How does a small helical protein cover a surface where oily side chains sit among hydroxyl groups and charges? This site on the type II secretion system pilot lipoprotein GspS-beta, from Vibrio owensii, asks a binder to bury nonpolar atoms without stranding polar ones away from water.

Target: MARIQVISLLLLGATIQGCTAQSHYHQAITNQLAQNRSSLLIHDTQSLTGLNIIDSEVKDDTIQLTVQMPTLTESQAKTLPTSIAQAYCTQSDTLRLLNSGVRYHLSVLNQQLVPLTSFYVDSSQCP

Starting minibinder, 65 residues: QELSREEKEEIIREALRRADELMEEIVEIIRRAGGGELSEEDRKYMYEAAAIAALLRVIAELYLQ

Predicted starting complex, target first:
């Protein structure tokens, strides 16, 4: 129990700072390292879980995820925006990010990499 | 193409296992920081890992239906 609460508090403290000349230099180095780390995350999640991560990027206040759900039906895809928003509002780590002004943009592709749905999740969708 | 019951059960099991692994990686990152500030690299990884763990749980729920 305490571990979950600690994770949530630390994620709330991880805000993106504004742009200054000094901050811009640190941002550039950090972005290069983050891109390498995101590639490892994409690689790690391409297992047989019904979810393949195609691309993952942080741009401004938006976390952009392009995912493939190869076994998802069209009917299931229609429920994704609601189901995912509910999950992100229920998981304390993502909820705290949403409440800090971060939003998620998800693009969901089928097995043939054809877009099924695309949507945003932000704090306005949380009760 | 429809999945068999056994294929759905495997996807559920693997999705939940991977979600647990991602949350454990987040806990380890926090433990390694020892109460200090997280690097920007670790923060971005935690943002993405938390989102992916939640997606894996949605996948598992969809297949339970």
């Amino acid at each position: 129990m305490a571990r979950i609460q600690v994770i949530s508090l630390l994620l709330l403290g991880a805000t993106i700072q504004g742009c200054t000349a000094q901050s811009h230099y640190h941002q550039a180095i950090t972005n290069q390292l983050a891109q390498n780390r995101s590639s490892l995350l994409i690689h790690d999640t391409q297992s047989l879980t019904g979810l393949n991560i195609i691309d993952s990027e942080v741009k401004d206040d938006t976390i952009q995820l392009t995912v493939q759900m190869p076994t998802l039906t069209e009917s299931q895809a229609k429920t994704l925006p609601t189901s995912i928003a509910q999950a992100y509002c229920t998981q304390s780590d993502t909820l705290r990010l949403l409440n800090s002004g971060v939003r998620y943009h998800l693009s969901v592709l089928n097995q043939q990499l054809v877009p099924l749905t695309s949507f945003y999740v932000d704090s306005s969708q949380c009760p | 193409q429809e999945l068999s019951r056994e294929e759905k059960e495997e996807i559920i099991r693997e999705a939940l296992r991977r979600a647990d692994e991602l949350m454990e990686e987040i806990v380890e990152i926090i433990r390694r920081a020892g109460g200090g500030e997280l690097s920007e690299e670790d923060r971005k990884y935690m943002y993405e890992a938390a989102a992916i763990a939640a997606l894996l749980r949605v996948i598992a729920e969809l297949y339970l239906q």

All structures and binding outcomes here are computed, with nothing measured. Each variant changes the reference, meaning the best design so far, and is compared with it. Changes are always in the binder, and target residues are marked as such.

Problem: What happens with Q to M at position 1, at the binder's tip, plus Y to F at 45 and E to K at 48, in helix 2?

Solution: The variant is predicted to bind far better and becomes the reference. M1 makes no lasting contact, and F45 keeps the tyrosine's packing on target R37 and L41. Position 48 trades hydrogen bonds to target S38 and S56 for packing along target S56, E57 and V58. Lysine may suit that acidic neighbour, but the binder shifts and no single change can take the credit.

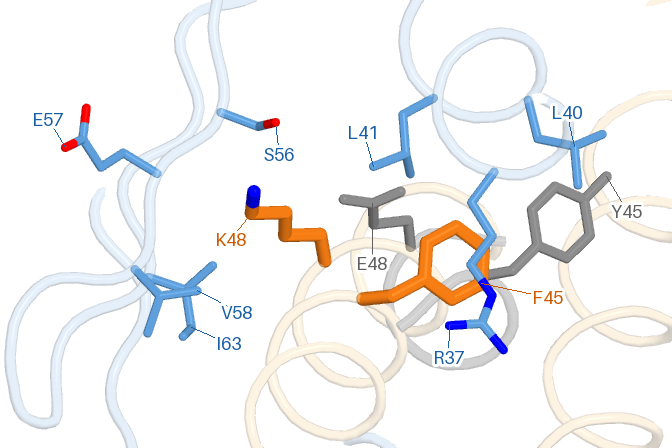
E to K at 48 and Y to F at 45, with old side chains gray, new ones orange, and target residues including L41 and E57 blue. Dashes in these pictures mark polar contacts in a single prediction; the description keeps to bonds found in a majority of the models.

Problem: What about M to S at position 23, in helix 1?

Solution: This is expected to help, and it is carried forward. Methionine only grazes target D93, and serine has no steady partner. Binder A50 now packs against target D93, so the benefit may be indirect.

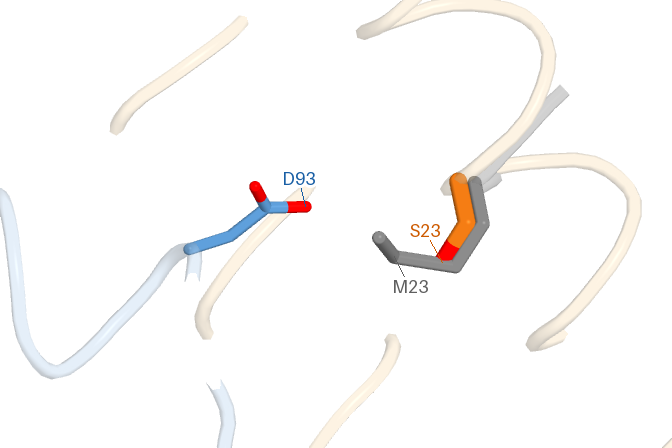
M to S at 23, with target D93.

Problem: How does I to V at position 11, in helix 1, fare?

Solution: It is predicted to impair binding, so isoleucine stays. Contacts with target L48 and T71 give way to target T49, perhaps because valine fills the space differently.

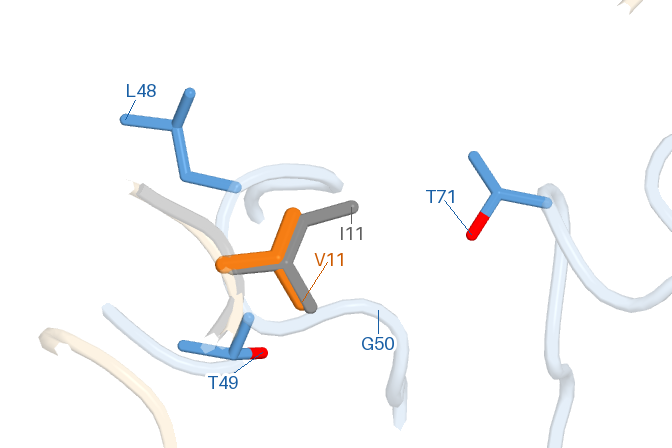
I to V at 11, with target L48, T49 and T71.

Problem: And I to Y at position 26, further along helix 1?

Solution: The change is expected to hurt and is dropped. Tyrosine keeps the packing against target D93 and adds a hydrogen bond, but binder I11 leaves target L48 and T71. The new bond may not repay the cost of accommodating a ring.

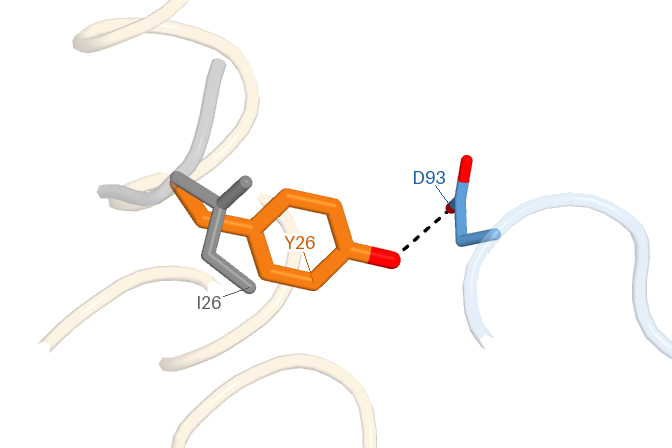
I to Y at 26, with target D93.

Problem: What does A to L at position 54, in helix 2, do?

Solution: Predicted binding is far worse, and alanine remains. Alanine rests on target Y88, while leucine also reaches target Q91 and T94. The binder moves, suggesting that the extra bulk pushes it out of place.

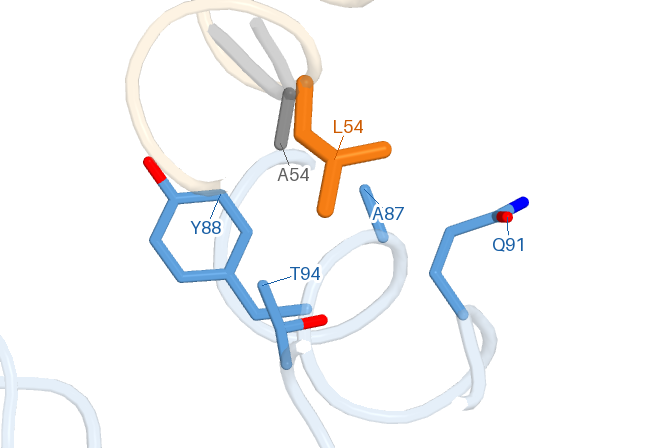
A to L at 54, with target Y88, Q91 and T94.

Problem: Does I to L at position 11 matter?

Solution: It is predicted to bind worse and is set aside. Like valine, leucine exchanges target L48 and T71 for T49. Since leucine matches isoleucine in size, shape is the likelier cause.

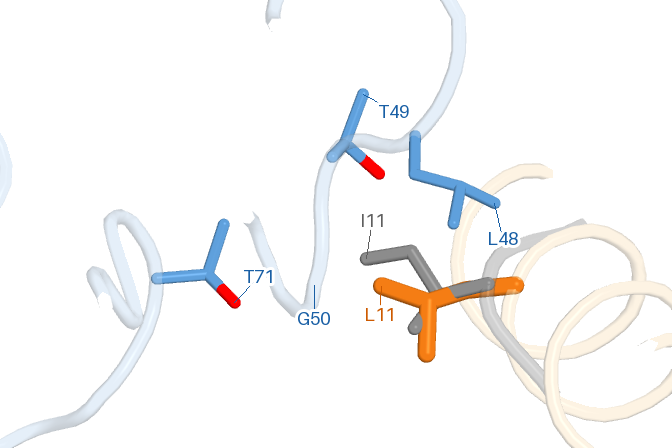
I to L at 11, with target L48, T49 and T71.

Problem: What follows from E to Y at position 21, K to W at 44 and L to V at 56?

Solution: Together they are expected to hurt greatly, and none is kept. In helix 1, Y21 gains contact with target L41. In helix 2, W44 spreads beyond target V58 to its neighbours, while V56 only brushes target L51, where leucine packs. The binder shifts, and either added bulk or lost packing could be responsible.

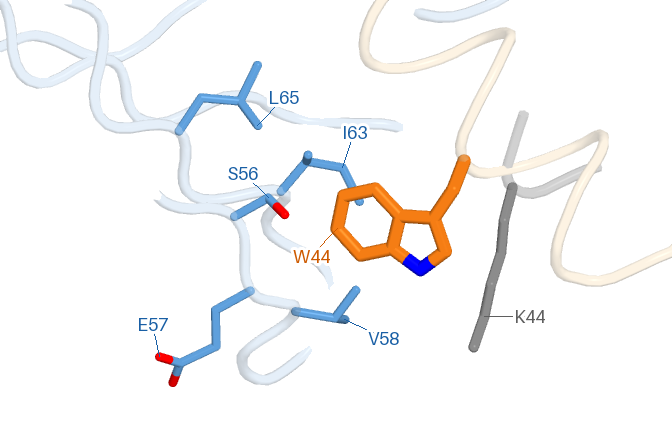
K to W at 44, with target S56, E57, V58 and I63.

Problem: What about A to G at position 51, in the middle of helix 2?

Solution: Glycine is predicted to improve binding and joins the reference. Alanine packs against target Y88 and Y104, with a backbone hydrogen bond to the former. Glycine's backbone bonds to both. Glycine usually costs a helix some stability, but here losing the methyl group probably lets the tyrosines approach the backbone.

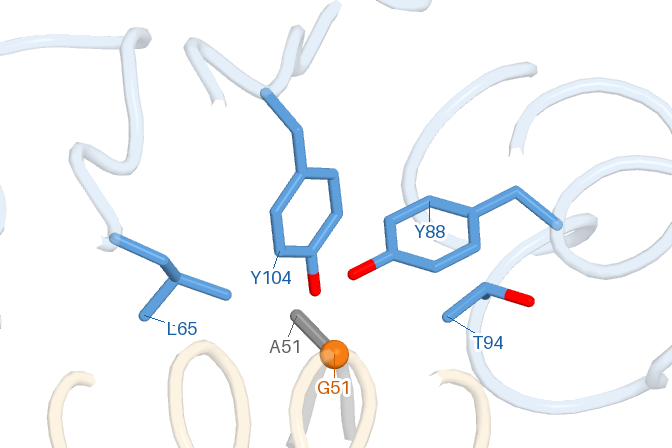
A to G at 51, with target Y88 and Y104.

Problem: How does E to F at position 14, in helix 1, compare?

Solution: Predicted binding is about the same, so the reference stands. The ring lies against target L48, which glutamate only skims, but this added contact brings no clear benefit.

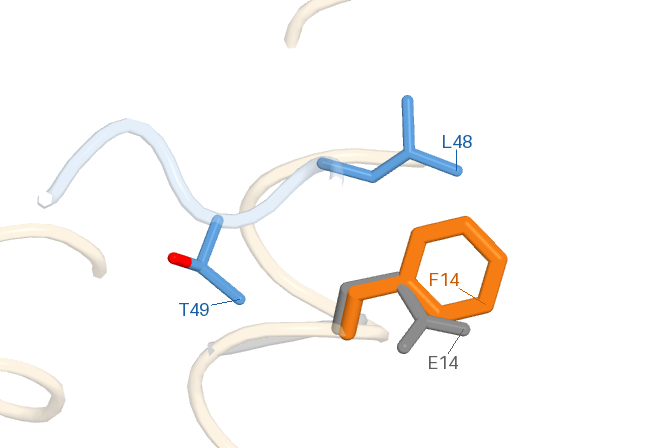
E to F at 14, with target L48 and T49.

Problem: And E to Q at position 14?

Solution: Little difference is expected, and glutamate stays. Glutamine removes the charge and settles against target L48 and T49. The position seems tolerant of quite different chemistry.

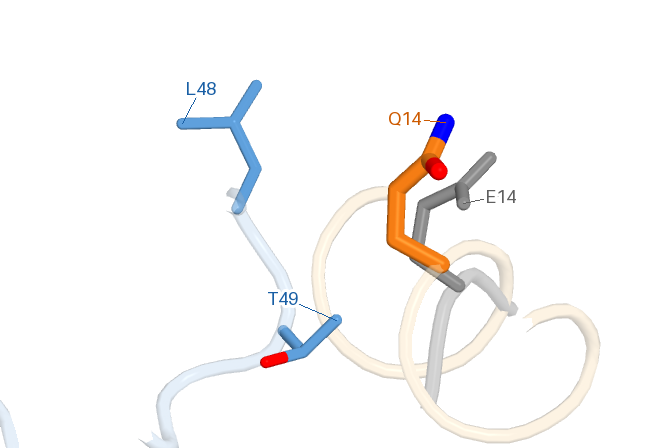
E to Q at 14, with target L48 and T49.

Problem: What comes of K to E at position 48, G to A at 51 and L to M at 62, all in helix 2?

Solution: This variant is predicted to bind far worse and is discarded. E48 regains a hydrogen bond to target S56 but loses contact with target E57, and A51 loses the backbone bond to target Y104. M62 reaches target L72 but gives up a backbone bond to target Q76. The two reversals plausibly contribute, though their shares cannot be separated from methionine's.

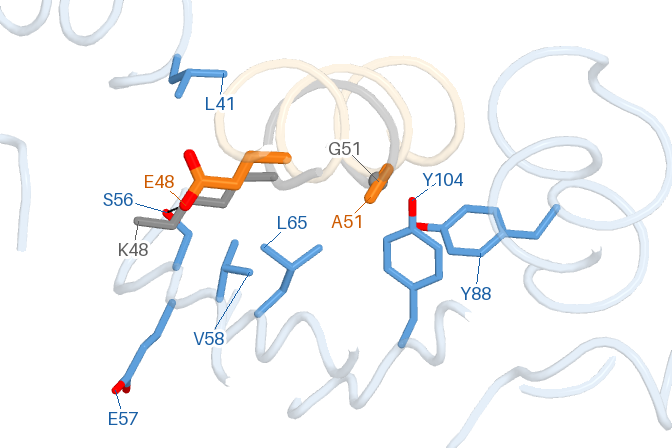
K to E at 48 and G to A at 51, with target S56, E57, Y88 and Y104.

Problem: What does G to R at position 51 do?

Solution: Arginine is predicted to impair binding severely, so glycine remains. No reliable bound arrangement emerges. A long, charged side chain probably cannot fit where glycine meets target Y88 and Y104.

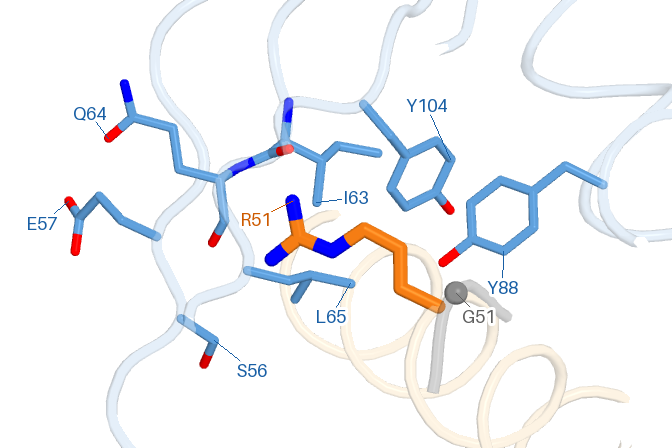
G to R at 51, overlaid on the reference's pose, with target L65, Y88 and Y104.

Problem: How about Y to W at position 47, L to N at 55 and R to N at 57, along helix 2?

Solution: The set is expected to hurt badly and is dropped. The variant cannot be placed with confidence. In the reference, Y47 and L55 lie on largely nonpolar patches, and R57 hydrogen-bonds to target Q91. Burying polar asparagine at 55 is one plausible cost.

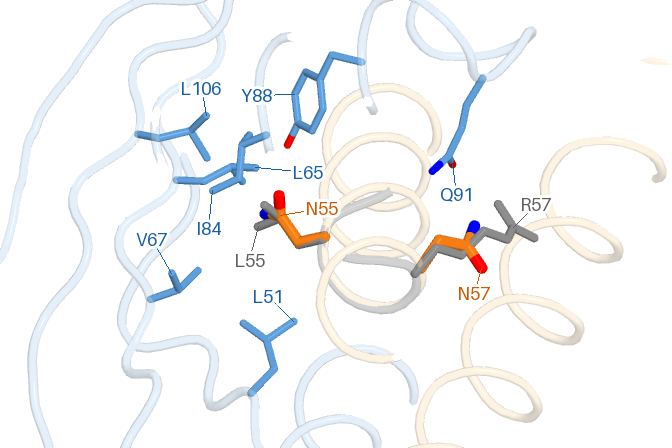
L to N at 55 and R to N at 57, overlaid on the reference's pose, with target I84, Y88 and Q91.

Problem: What happens with A to I at position 50, A to M at 54 and L to E at 55?

Solution: Binding is predicted to be far worse, and the reference holds. The new contacts are too uncertain to read. Larger residues may crowd target D93 and Y88, where the alanines sit, and glutamate would bring charge to leucine's place among target V67, I84, Y88 and L106.

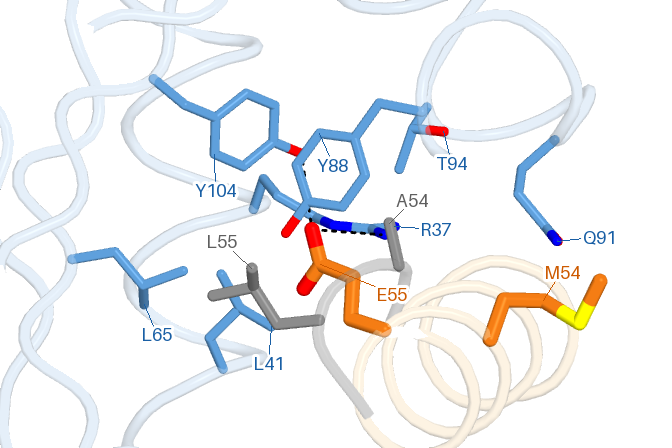
L to E at 55 and A to M at 54, with target Y88, Q91 and Y104.

Problem: Does I to L at position 59, in helix 2, make a difference?

Solution: Predicted binding is essentially level, so isoleucine is retained. Contact moves from target M69 to G50 as the binder shifts, and gains and losses elsewhere may cancel.

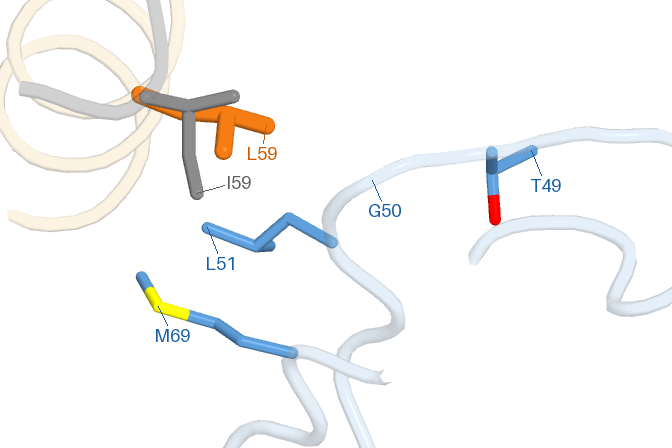
I to L at 59, with target G50 and M69.

Problem: What about R to T at position 18, S to N at 23 and V to Y at 58?

Solution: The combination is expected to be roughly neutral and is not adopted. T18 loses arginine's hydrogen bonds to target L41 and T45, while N23 gains one to target D93. Y58 extends valine's packing on target S83 and I84 to M69 and L80. The binder shifts, and opposing effects could be hidden.

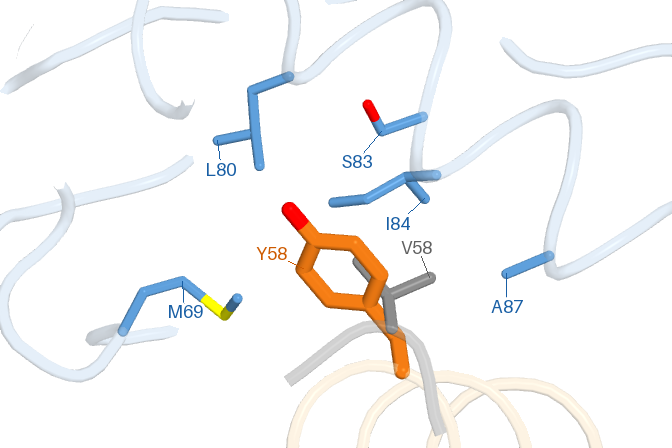
V to Y at 58, with target M69, L80, S83 and I84.

Problem: How do S to I at position 23, I to A at 52 and Y to K at 63 fare?

Solution: They are predicted to impair binding greatly and are left out. I23, like serine, hardly meets target D93. In helix 2, A52 gives up isoleucine's packing against target I42, I53 and L65, while K63 keeps the hydrogen bonds to target T71 but loses the ring's packing. A hollow at 52 is a plausible cause, though it is not isolated.

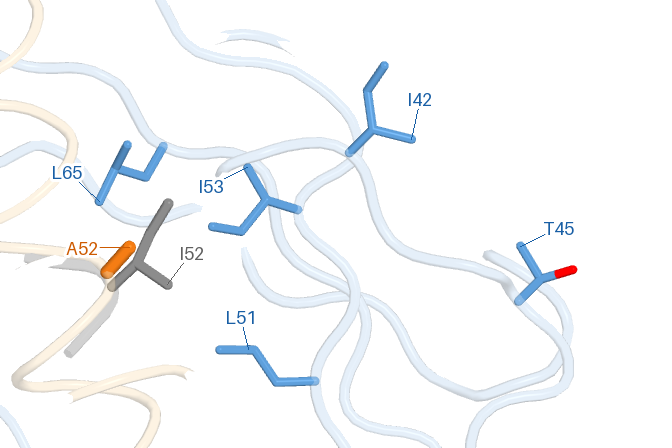
I to A at 52, with target I42, I53 and L65.

The best design overall carries M1, S23, F45, K48 and G51, and is predicted to bind far better than the start.

Final design: MELSREEKEEIIREALRRADELSEEIVEIIRRAGGGELSEEDRKFMYKAAGIAALLRVIAELYLQ

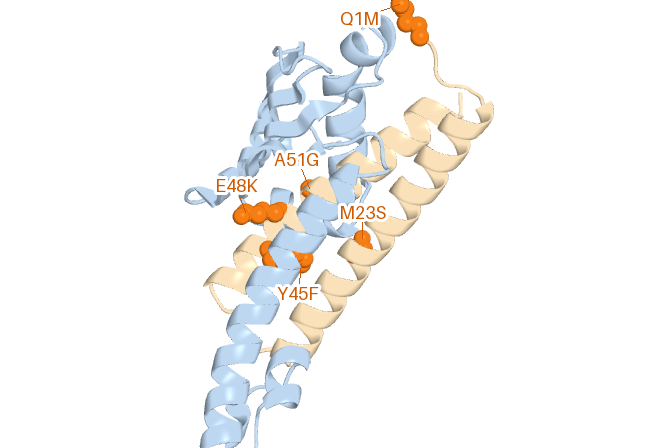
The final complex, with the target pale blue, the binder pale orange and side chains that differ from the start as orange spheres.

The predictions favor a binder whose second helix lies close against the target. That means glycine at 51, with its backbone bonded to target Y88 and Y104, and small alanine at 54. Around them, aromatic Y47 and aliphatic I52, L55 and L56 cover the nonpolar surface, Y63 meets target T71, and K48 lies beside target E57. Support for those six rests on modelled contacts and grouped changes.

In helix 1, the predictions prefer isoleucine at 11 and 26, and serine over methionine at 23, while position 14 is permissive. They argue against bulk at 51 or 54 and, less directly, against polar residues at 55 or smaller ones at 52 and 56. On this surface, a close fit appears to count for more than extra contacts.